Side-chain swaps in a minibinder against a TrmH family RNA methyltransferase

The target was a TrmH family RNA methyltransferase, or possibly one domain of it, from a Candidatus Moranbacteria bacterium. The site comprised short helical stretches, strands and the loops between them, and the binder was an 83-residue minibinder with three helices. Nobody measured binding here: every structure and outcome was computed.

Target sequence: MPFILILDNIRSAHNVGALFRTADGAGVDELYLVGITPQPSKKDLYLTDAEKTLKKTALGAEQTMAWKQVKTLPSLLKRLRQAGYMIVALEQSEGSVDYRVWRAPKNKQIALVVGNEVEGMAPKTLALCDQVIELPMRGTKNSLNVAVAAGIALYHLSSTMEK

Starting binder sequence: SSALAGLSSLQLTRLIIRLYRLYRRAGPADRPALSAAIRAALPARWRARQAARARGEPIEELDDDEEDFEDPEERRRRRRRRQ

A model of the two together, with the target as the first chain:
């Protein structure tokens, strides 16, 4: 069962590396790095600071996980819709539902989208997704680190999809 | 909602975009109803797409780019919310 993680304009190389490691652990089949999202270096020498940070936090997952860089999210989502994917956004927004009460349909291709650490996902982007799920915040903070939030959602989804 | 059951996936895409645009302009009194409408329309579109696929019909897409309805003030509100 294909399971895709989409990084929509993630700013931090630290977060991207953590997301590679988390995706590997959760059984994600492929990552899409959209727009400004930092990507792994194709070389072993002369790494930028961002590339070094990504490599350090990914702990080798960036070398074993399948990934592709794409310029825009709408074009990617169009291709995934044509391929039969259900597109799920992880975002606290109008139209979201608590991740715990939503169950992914069994035997379906799932693409999870996580958004920019500062701006989140634009309303137009959310309008292109088939479902929006959120992690309810019950304390004083408004959100979690994107890699932490993605990890909770990925392991939740992977466990319900296996059944 | 039964009102959504007759709409195609493309019709629901246009409706959802309109609902998000209306939400952006809405005051606090109107926002809960718009949120509920969006929350209902998303799964309805998924069901419409699955039904069309089961009938062997093509998945229709928007022909042109949609006007970007996000403005700088909306982006700043999202940034503060995430801090």
């Amino acid at each position: 069962m294909p399971f895709i993680l989409i990084l929509d304009n993630i700013r931090s190389a630290h977060n991207v590396g953590a997301l590679f490691r988390t995706a590997d652990g959760a059984g994600v089949d492929e990552l899409y790095l959209v727009g400004i999202t930092p990507q792994p270096s194709k070389k072993d020498l002369y790494l930028t600071d961002a590339e070094k940070t990504l490599k350090k936090t990914a702990l080798g997952a960036e070398q074993t996980m399948a990934w592709k860089q794409v310029k825009t999210l709408p074009s990617l989502l169009k291709r995934l819709r044509q391929a039969g994917y259900m597109i799920v956004a992880l975002e606290q927004s109008e139209g979201s539902v608590d991740y715990r009460v939503w169950r992914a349909p069994k035997n379906k291709q799932i693409a999870l989208v996580v958004g920019n650490e500062v701006e989140g996902m634009a309303p137009k982007t959310l309008a292109l997704c088939d479902q929006v799920i959120e992690l309810p915040m019950r304390g004083t903070k408004n959100s979690l680190n994107v890699a932490v939030a993605a990890g909770i959602a990925l392991y939740h989804l992977s466990s319900t999809m296996e059944k | 909602s039964s009102a959504l059951a007759g709409l195609s996936s493309l019709q629901l895409t246009r409706l959802i975009i309109r609902l998000y645009r209306l939400y952006r302009r809405a005051g606090p009194a109107d926002r809960p109803a718009l949120s509920a409408a969006i929350r209902a329309a998303l799964p309805a579109r998924w069901r419409a797409r699955q039904a069309a696929r089961a009938r062997g019909e093509p998945i229709e897409e928007l022909d042109d780019d949609e006007e970007d309805f996000e403005d700088p003030e909306e982006r700043r509100r999202r940034r503060r919310r995430r801090q």

Each candidate was made from the running best, initially the starting binder, and compared with it. All swaps were in the binder.

Candidate 1. Swapping in L42F was predicted to give a stronger binder. Leu42, in the second helix, had only grazed the target. Phe42 packed against target Leu126, Ala127, Cys129 and Val132, so the larger ring probably filled a hydrophobic patch that leucine could barely reach. L42F was carried forward into the running best.

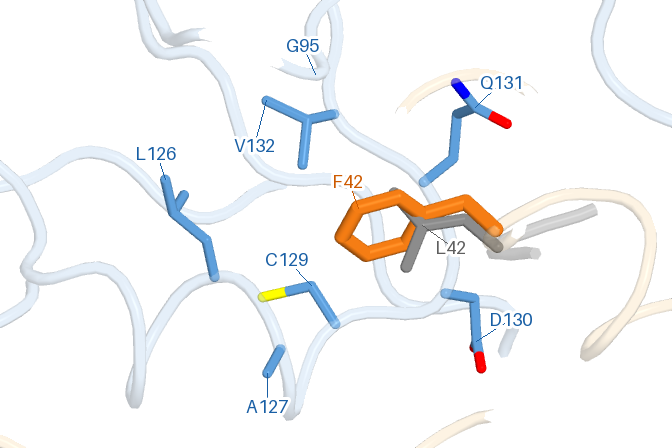
L42F near target Leu126, Ala127, Cys129 and Val132, with the old side chain gray, the new one orange and target residues blue. The close-ups each come from a single predicted structure, whose polar contacts are dashed; the text follows the consensus of the predictions, so the two can differ.

Candidate 2. In silico, E61K, E70D and R78I together lowered affinity sharply. In the binder's long loop, Glu61 had formed a salt bridge with target Arg81. In the third helix, Arg78 had bound target Glu119 through a salt bridge and a backbone hydrogen bond. Neither replacement held a steady contact, and the pose shifted, while position 70 stayed marginal. Losing two charge pairs was a plausible cause, though their shares could not be separated. The swaps were dropped.

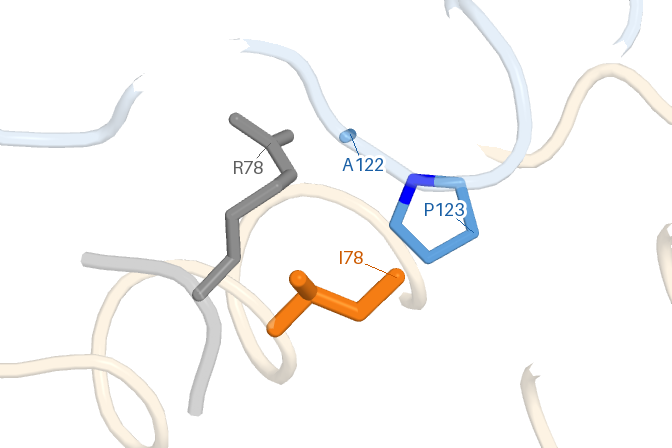
R78I near target Ala122 and Pro123, with the old binder laid onto the new pose.

Candidate 3. The F42R and R82H substitutions greatly reduced predicted affinity. Arg42 hydrogen-bonded to the backbone of target Gly95, Leu126 and Cys129, but put a charge where the ring had packed. In the third helix, Arg82 had paired with target Glu91 and hydrogen-bonded to the Glu117 backbone, whereas the shorter His82 made no lasting contact. Either change could have been costly, and neither was kept.

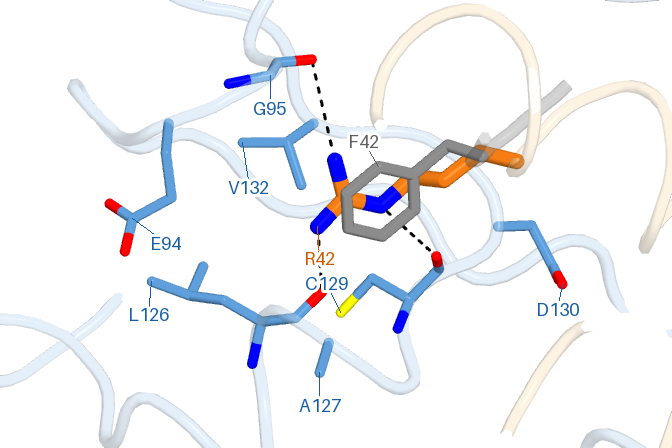
F42R near target Gly95, Leu126, Cys129 and Val132.

Candidate 4. Swapping in I16V, R45H and E70Q was expected to leave a far weaker binder. Ile16, in the first helix, had rested on target Ala127. Arg45, in the second, had hydrogen-bonded to the backbone of target Ala127 and Cys129, and Glu70 had been peripheral. The variant could not be placed with confidence, so there were no new contacts to interpret, and it was discarded.

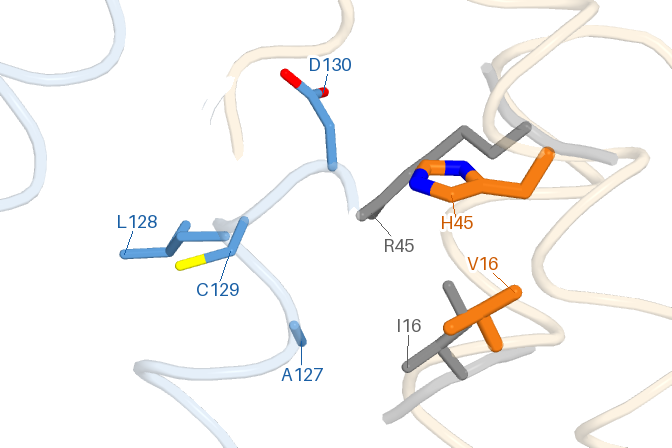
R45H and I16V near target Ala127 and Cys129, with the variant laid onto the earlier pose.

Candidate 5. In silico, F69Y and R81H left affinity about the same. Phe69, in the loop, had brushed target Lys124, and Tyr69 made no steady contact. Binder position 81, in the third helix, only skimmed target Asn142 as either residue. Little seemed to be at stake at these edges, and the running best stood.

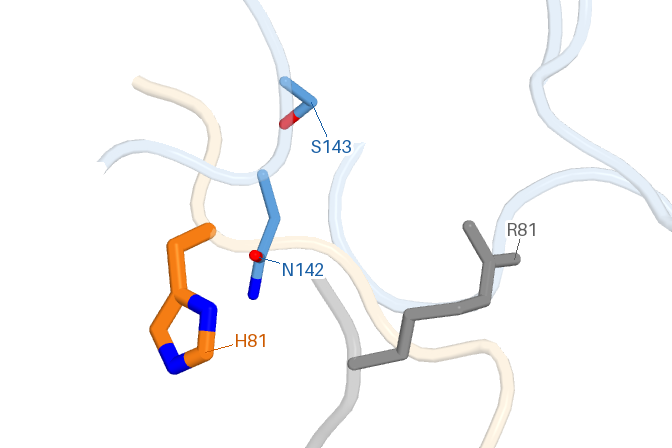
R81H near target Asn142 and Ser143, with the old binder laid onto the new pose.

Candidate 6. The Y20W, S35A and F69L substitutions were roughly neutral for predicted affinity. In the first helix, Trp20 kept the tyrosine's packing on target Pro123 and Leu126, reached Ala127 and hydrogen-bonded to Glu94. In the second, Ala35 packed on target Glu94 but gave up the serine's hydrogen bond to its backbone. Leu69 had no steady partner. Gains and losses may have cancelled, and nothing was carried forward.

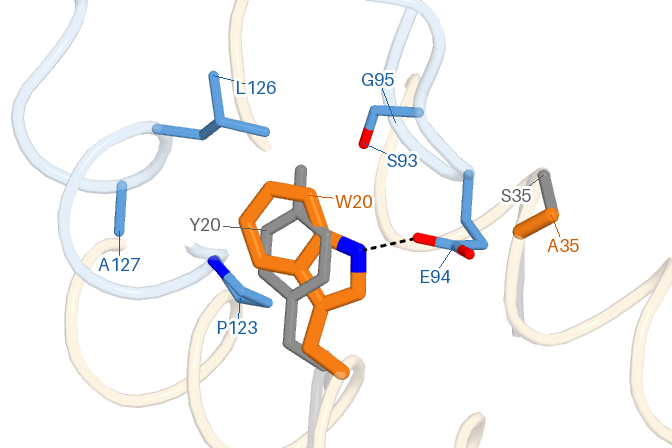
Y20W and S35A near target Glu94, Pro123, Leu126 and Ala127.

Candidate 7. Swapping in F42L and R45Q gave a much weaker binder in the model. The pose changed, with Leu42 lying against target Pro123, Leu126 and Ala127, away from Cys129 and Val132. Gln45 kept the hydrogen bond to the target Ala127 backbone but lost the one to Cys129. This fitted the ring's value in candidate 1, although R45Q may also have contributed. Both were set aside.

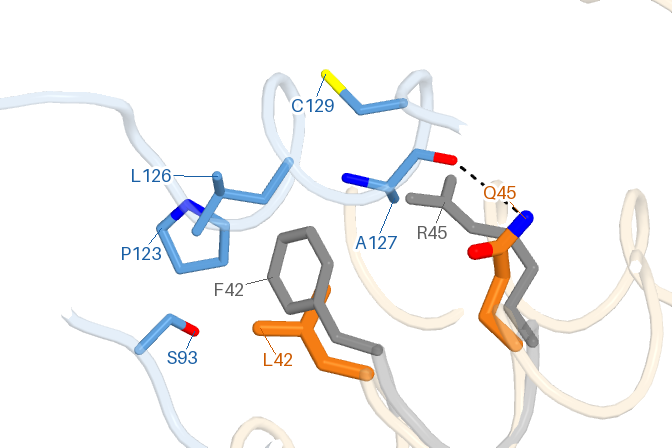
F42L and R45Q near target Pro123, Leu126, Ala127 and Cys129, with the old binder laid onto the new pose.

Candidate 8. In silico, T13S and Y23N, both in the first helix, raised affinity. Position 13 had no steady target contact before or after, and Asn23 packed on target Glu94 as the tyrosine had. Nearby, binder Ile38 gained packing on Glu94, Arg39 hydrogen-bonded to the target Ser96 backbone, and Ser35 moved its hydrogen bond from Glu94 to Gly95. A smaller residue at 23 may have let the second helix settle against this target loop, but neither swap was tested alone. Both joined the running best.

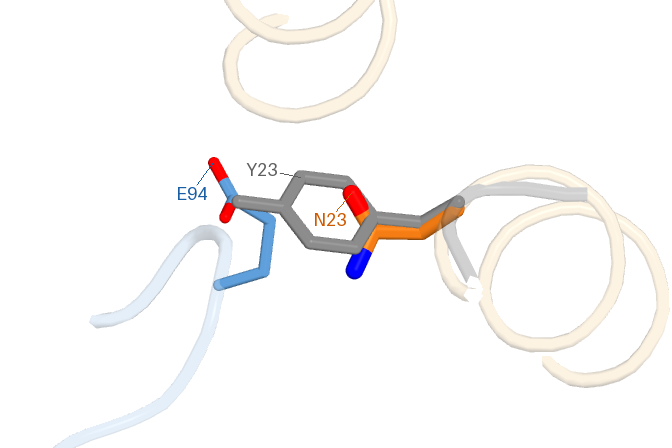
Y23N beside target Glu94.

Candidate 9. The R24Y and R80E substitutions strongly reduced predicted affinity. Arg24, in the first helix, had lacked a steady contact, and Arg80, in the third, had only grazed target Asn142. No reliable pose emerged, and those sparse contacts did not explain why. An acid in a helix facing target glutamates might have been unfavorable. The pair was not kept.

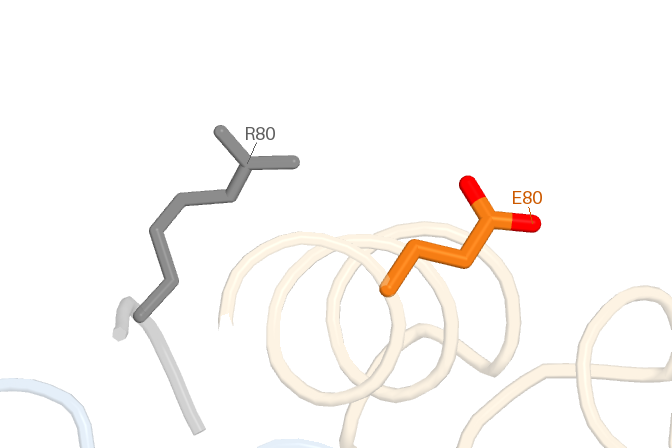
R80E, with the variant laid onto the earlier pose and no target residue close enough to draw.

Candidate 10. Swapping in I59L and E67D was predicted to leave an about equally good binder. These loop positions made only glancing contact before and after, 59 with target Arg81 and 67 with target Lys124. Both swaps preserved the side chain's character, and the running best was unchanged.

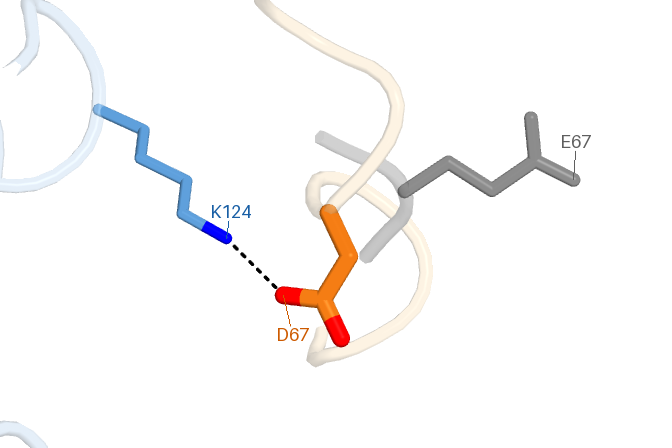
E67D beside target Lys124.

Candidate 11. In silico, R45L and F69G made little difference to affinity. Leu45 could not make the arginine's hydrogen bonds to the backbone of target Ala127 and Cys129, but binder Arg49, a turn along the helix, took them over. That may explain why the loss was tolerated. Gly69 gave up packing on target Pro123 and Lys124, suggesting that this ring was dispensable. Neither swap was adopted.

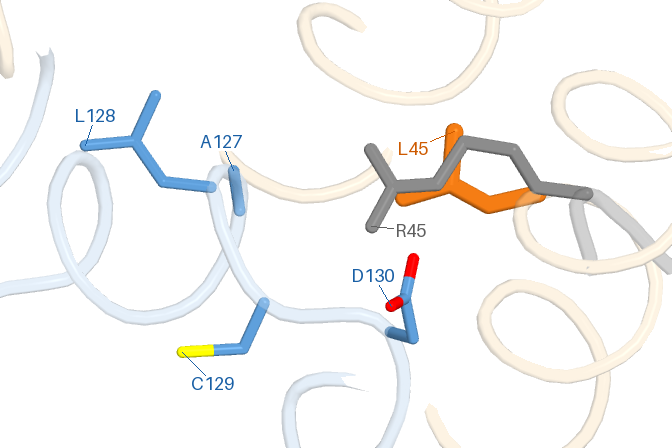
R45L near target Ala127, Leu128, Cys129 and Asp130.

Candidate 12. The Y20L, P58E and D63S substitutions reduced predicted affinity. Leu20 still packed on target Pro123 and Leu126, but binder Phe42 lost its contact with target Ala127. Loop positions 58 and 63 had no steady target contact in either form. Suspicion therefore fell on Y20L, without proof from this combination, and the running best stayed.

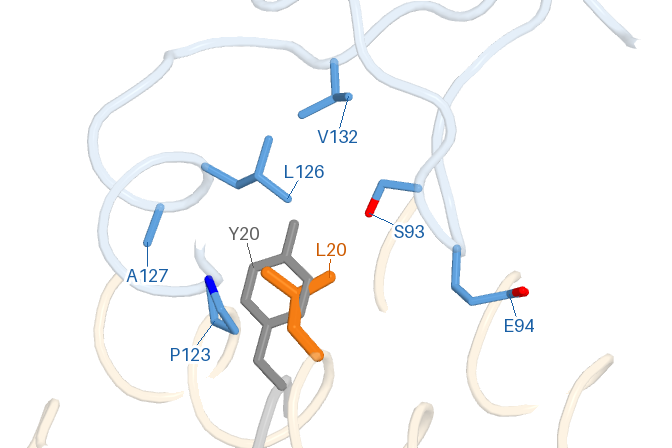
Y20L near target Pro123, Leu126 and Ala127.

Candidate 13. Swapping in P58E alone left the modelled binding about as strong. Neither proline nor glutamate engaged the target from this loop position, so the swap was unlikely to explain the previous loss. It was not retained.

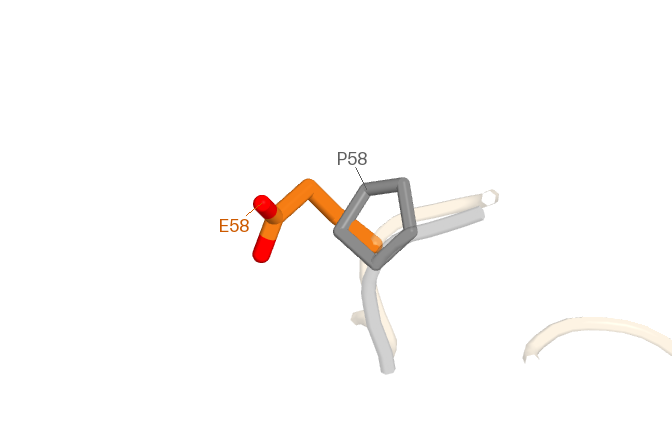
P58E, with no target residue close enough to draw.

Candidate 14. In silico, Y20L alone lowered affinity. Leucine again reached target Pro123 and Leu126, yet binder Phe42 lost packing on target Ala127, Cys129 and Gln131. Since tryptophan had been tolerated in candidate 6, a large aromatic residue at 20 probably helped seat Phe42 on its patch. Tyr20 stayed.

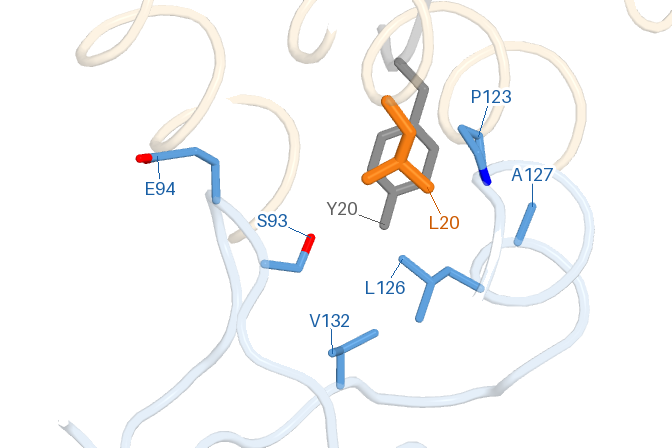
Y20L near target Pro123, Leu126, Ala127 and Val132.

Candidate 15. The N23K and R78Q substitutions cut predicted affinity steeply. Lys23 packed on target Glu94 without forming a salt bridge, and the contacts that binder Ser35, Ile38 and Arg39 had gained in candidate 8 disappeared. Gln78 lost the arginine's hydrogen bond to the target Glu119 backbone and its packing on Ala122. Both replacements of Arg78 had thus lost hold of the target, though always alongside other swaps. The pair was dropped.

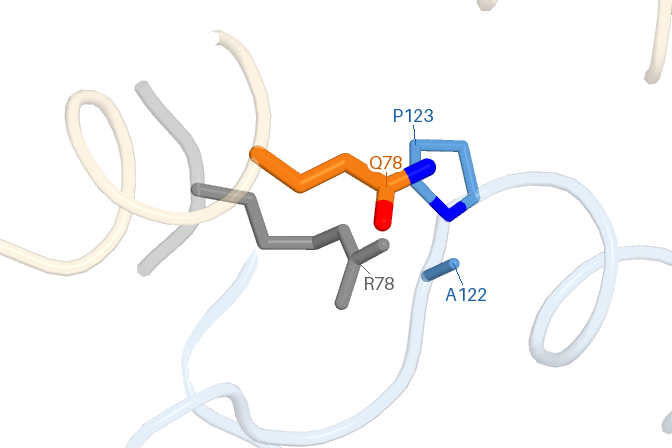
R78Q near target Ala122 and Pro123, with the old binder laid onto the new pose.

Candidate 16. Swapping in R24Y, A36E and D63S was predicted to give a stronger binder. Tyr24 packed on target Pro123, which the arginine had not steadily touched, and aromatic rings often stack well on proline. Glu36, in the second helix, and Ser63 made no steady contact, like their predecessors. Elsewhere, binder Tyr20 gained packing on target Ala127, and Glu67 formed a salt bridge with target Lys78. Tyr24 was a plausible but unproven contributor, and its presence here pointed toward R80E as the trouble in candidate 9. All three swaps were carried forward.

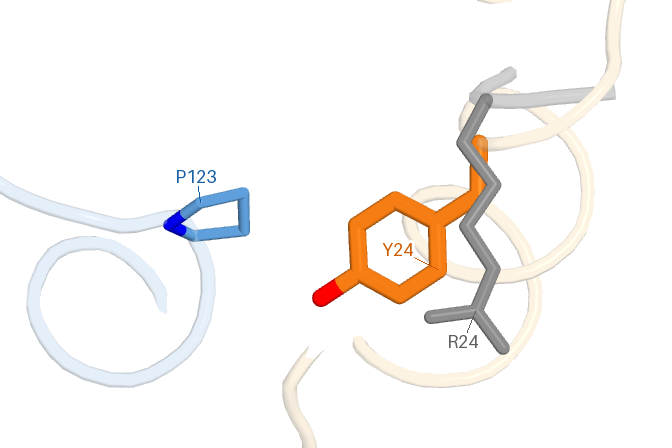
R24Y beside target Pro123.

Candidate 17. In silico, R82M lowered affinity drastically. Arg82 had made a salt bridge with target Glu91, hydrogen-bonded to the Glu117 backbone and packed on Glu119 and Gly120. Methionine, long but uncharged, kept none of this, and the pose shifted. Together with the histidine in candidate 3, this suggested that the acidic spot needed both reach and positive charge. Arg82 stayed.

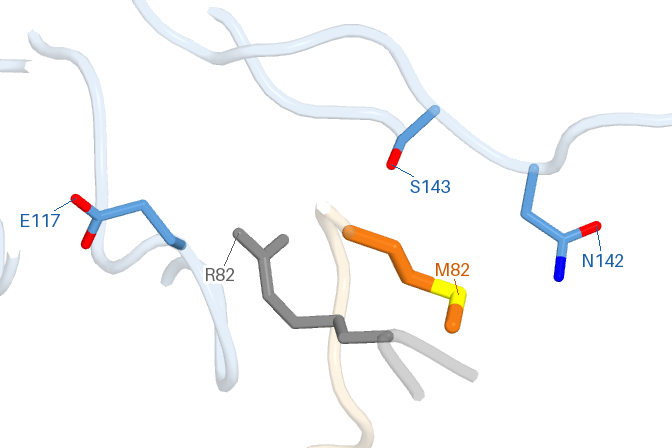
R82M near target Glu117, Asn142 and Ser143, with the old binder laid onto the new pose.

The best design overall was candidate 16, carrying T13S, Y23N, R24Y, A36E, L42F and D63S. It had a confidently modelled interface and was predicted to bind far better than the starting binder.

Final binder sequence: SSALAGLSSLQLSRLIIRLYRLNYRAGPADRPALSEAIRAAFPARWRARQAARARGEPIEELSDDEEDFEDPEERRRRRRRRQ

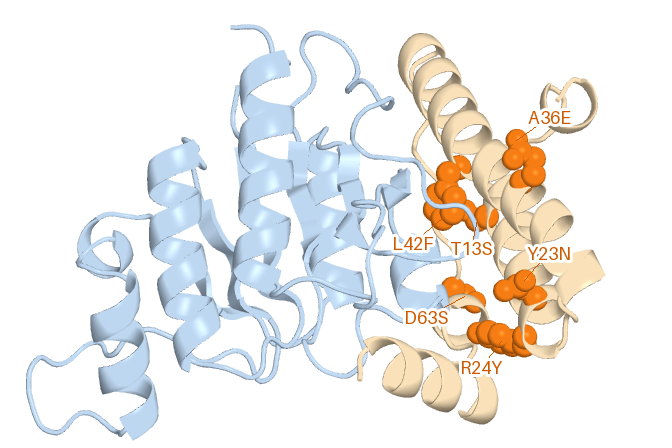
The final complex, with the target pale blue, the binder pale orange and side chains that differ from the start as orange spheres.

The predictions favored aromatic side chains on the target's hydrophobic patch: binder Phe42 against Leu126, Ala127, Cys129 and Val132, a large ring at 20 beside Pro123, and possibly Tyr24. At the acidic region, they favored binder Arg82 facing target Glu91 and, less certainly, Arg78 facing Glu119. They also leaned toward a small polar residue at binder position 23, a hydrogen-bond donor from 45 or 49 to the target backbone at Ala127 and Cys129, and binder Glu61 opposite target Arg81. Binder positions 58, 59, 69 and 81 tolerated the swaps tried. The clearest changes to avoid were leucine at 20 or 42 and loss of the arginine at 82, with weaker evidence against replacing Arg78 or putting an acid at 80.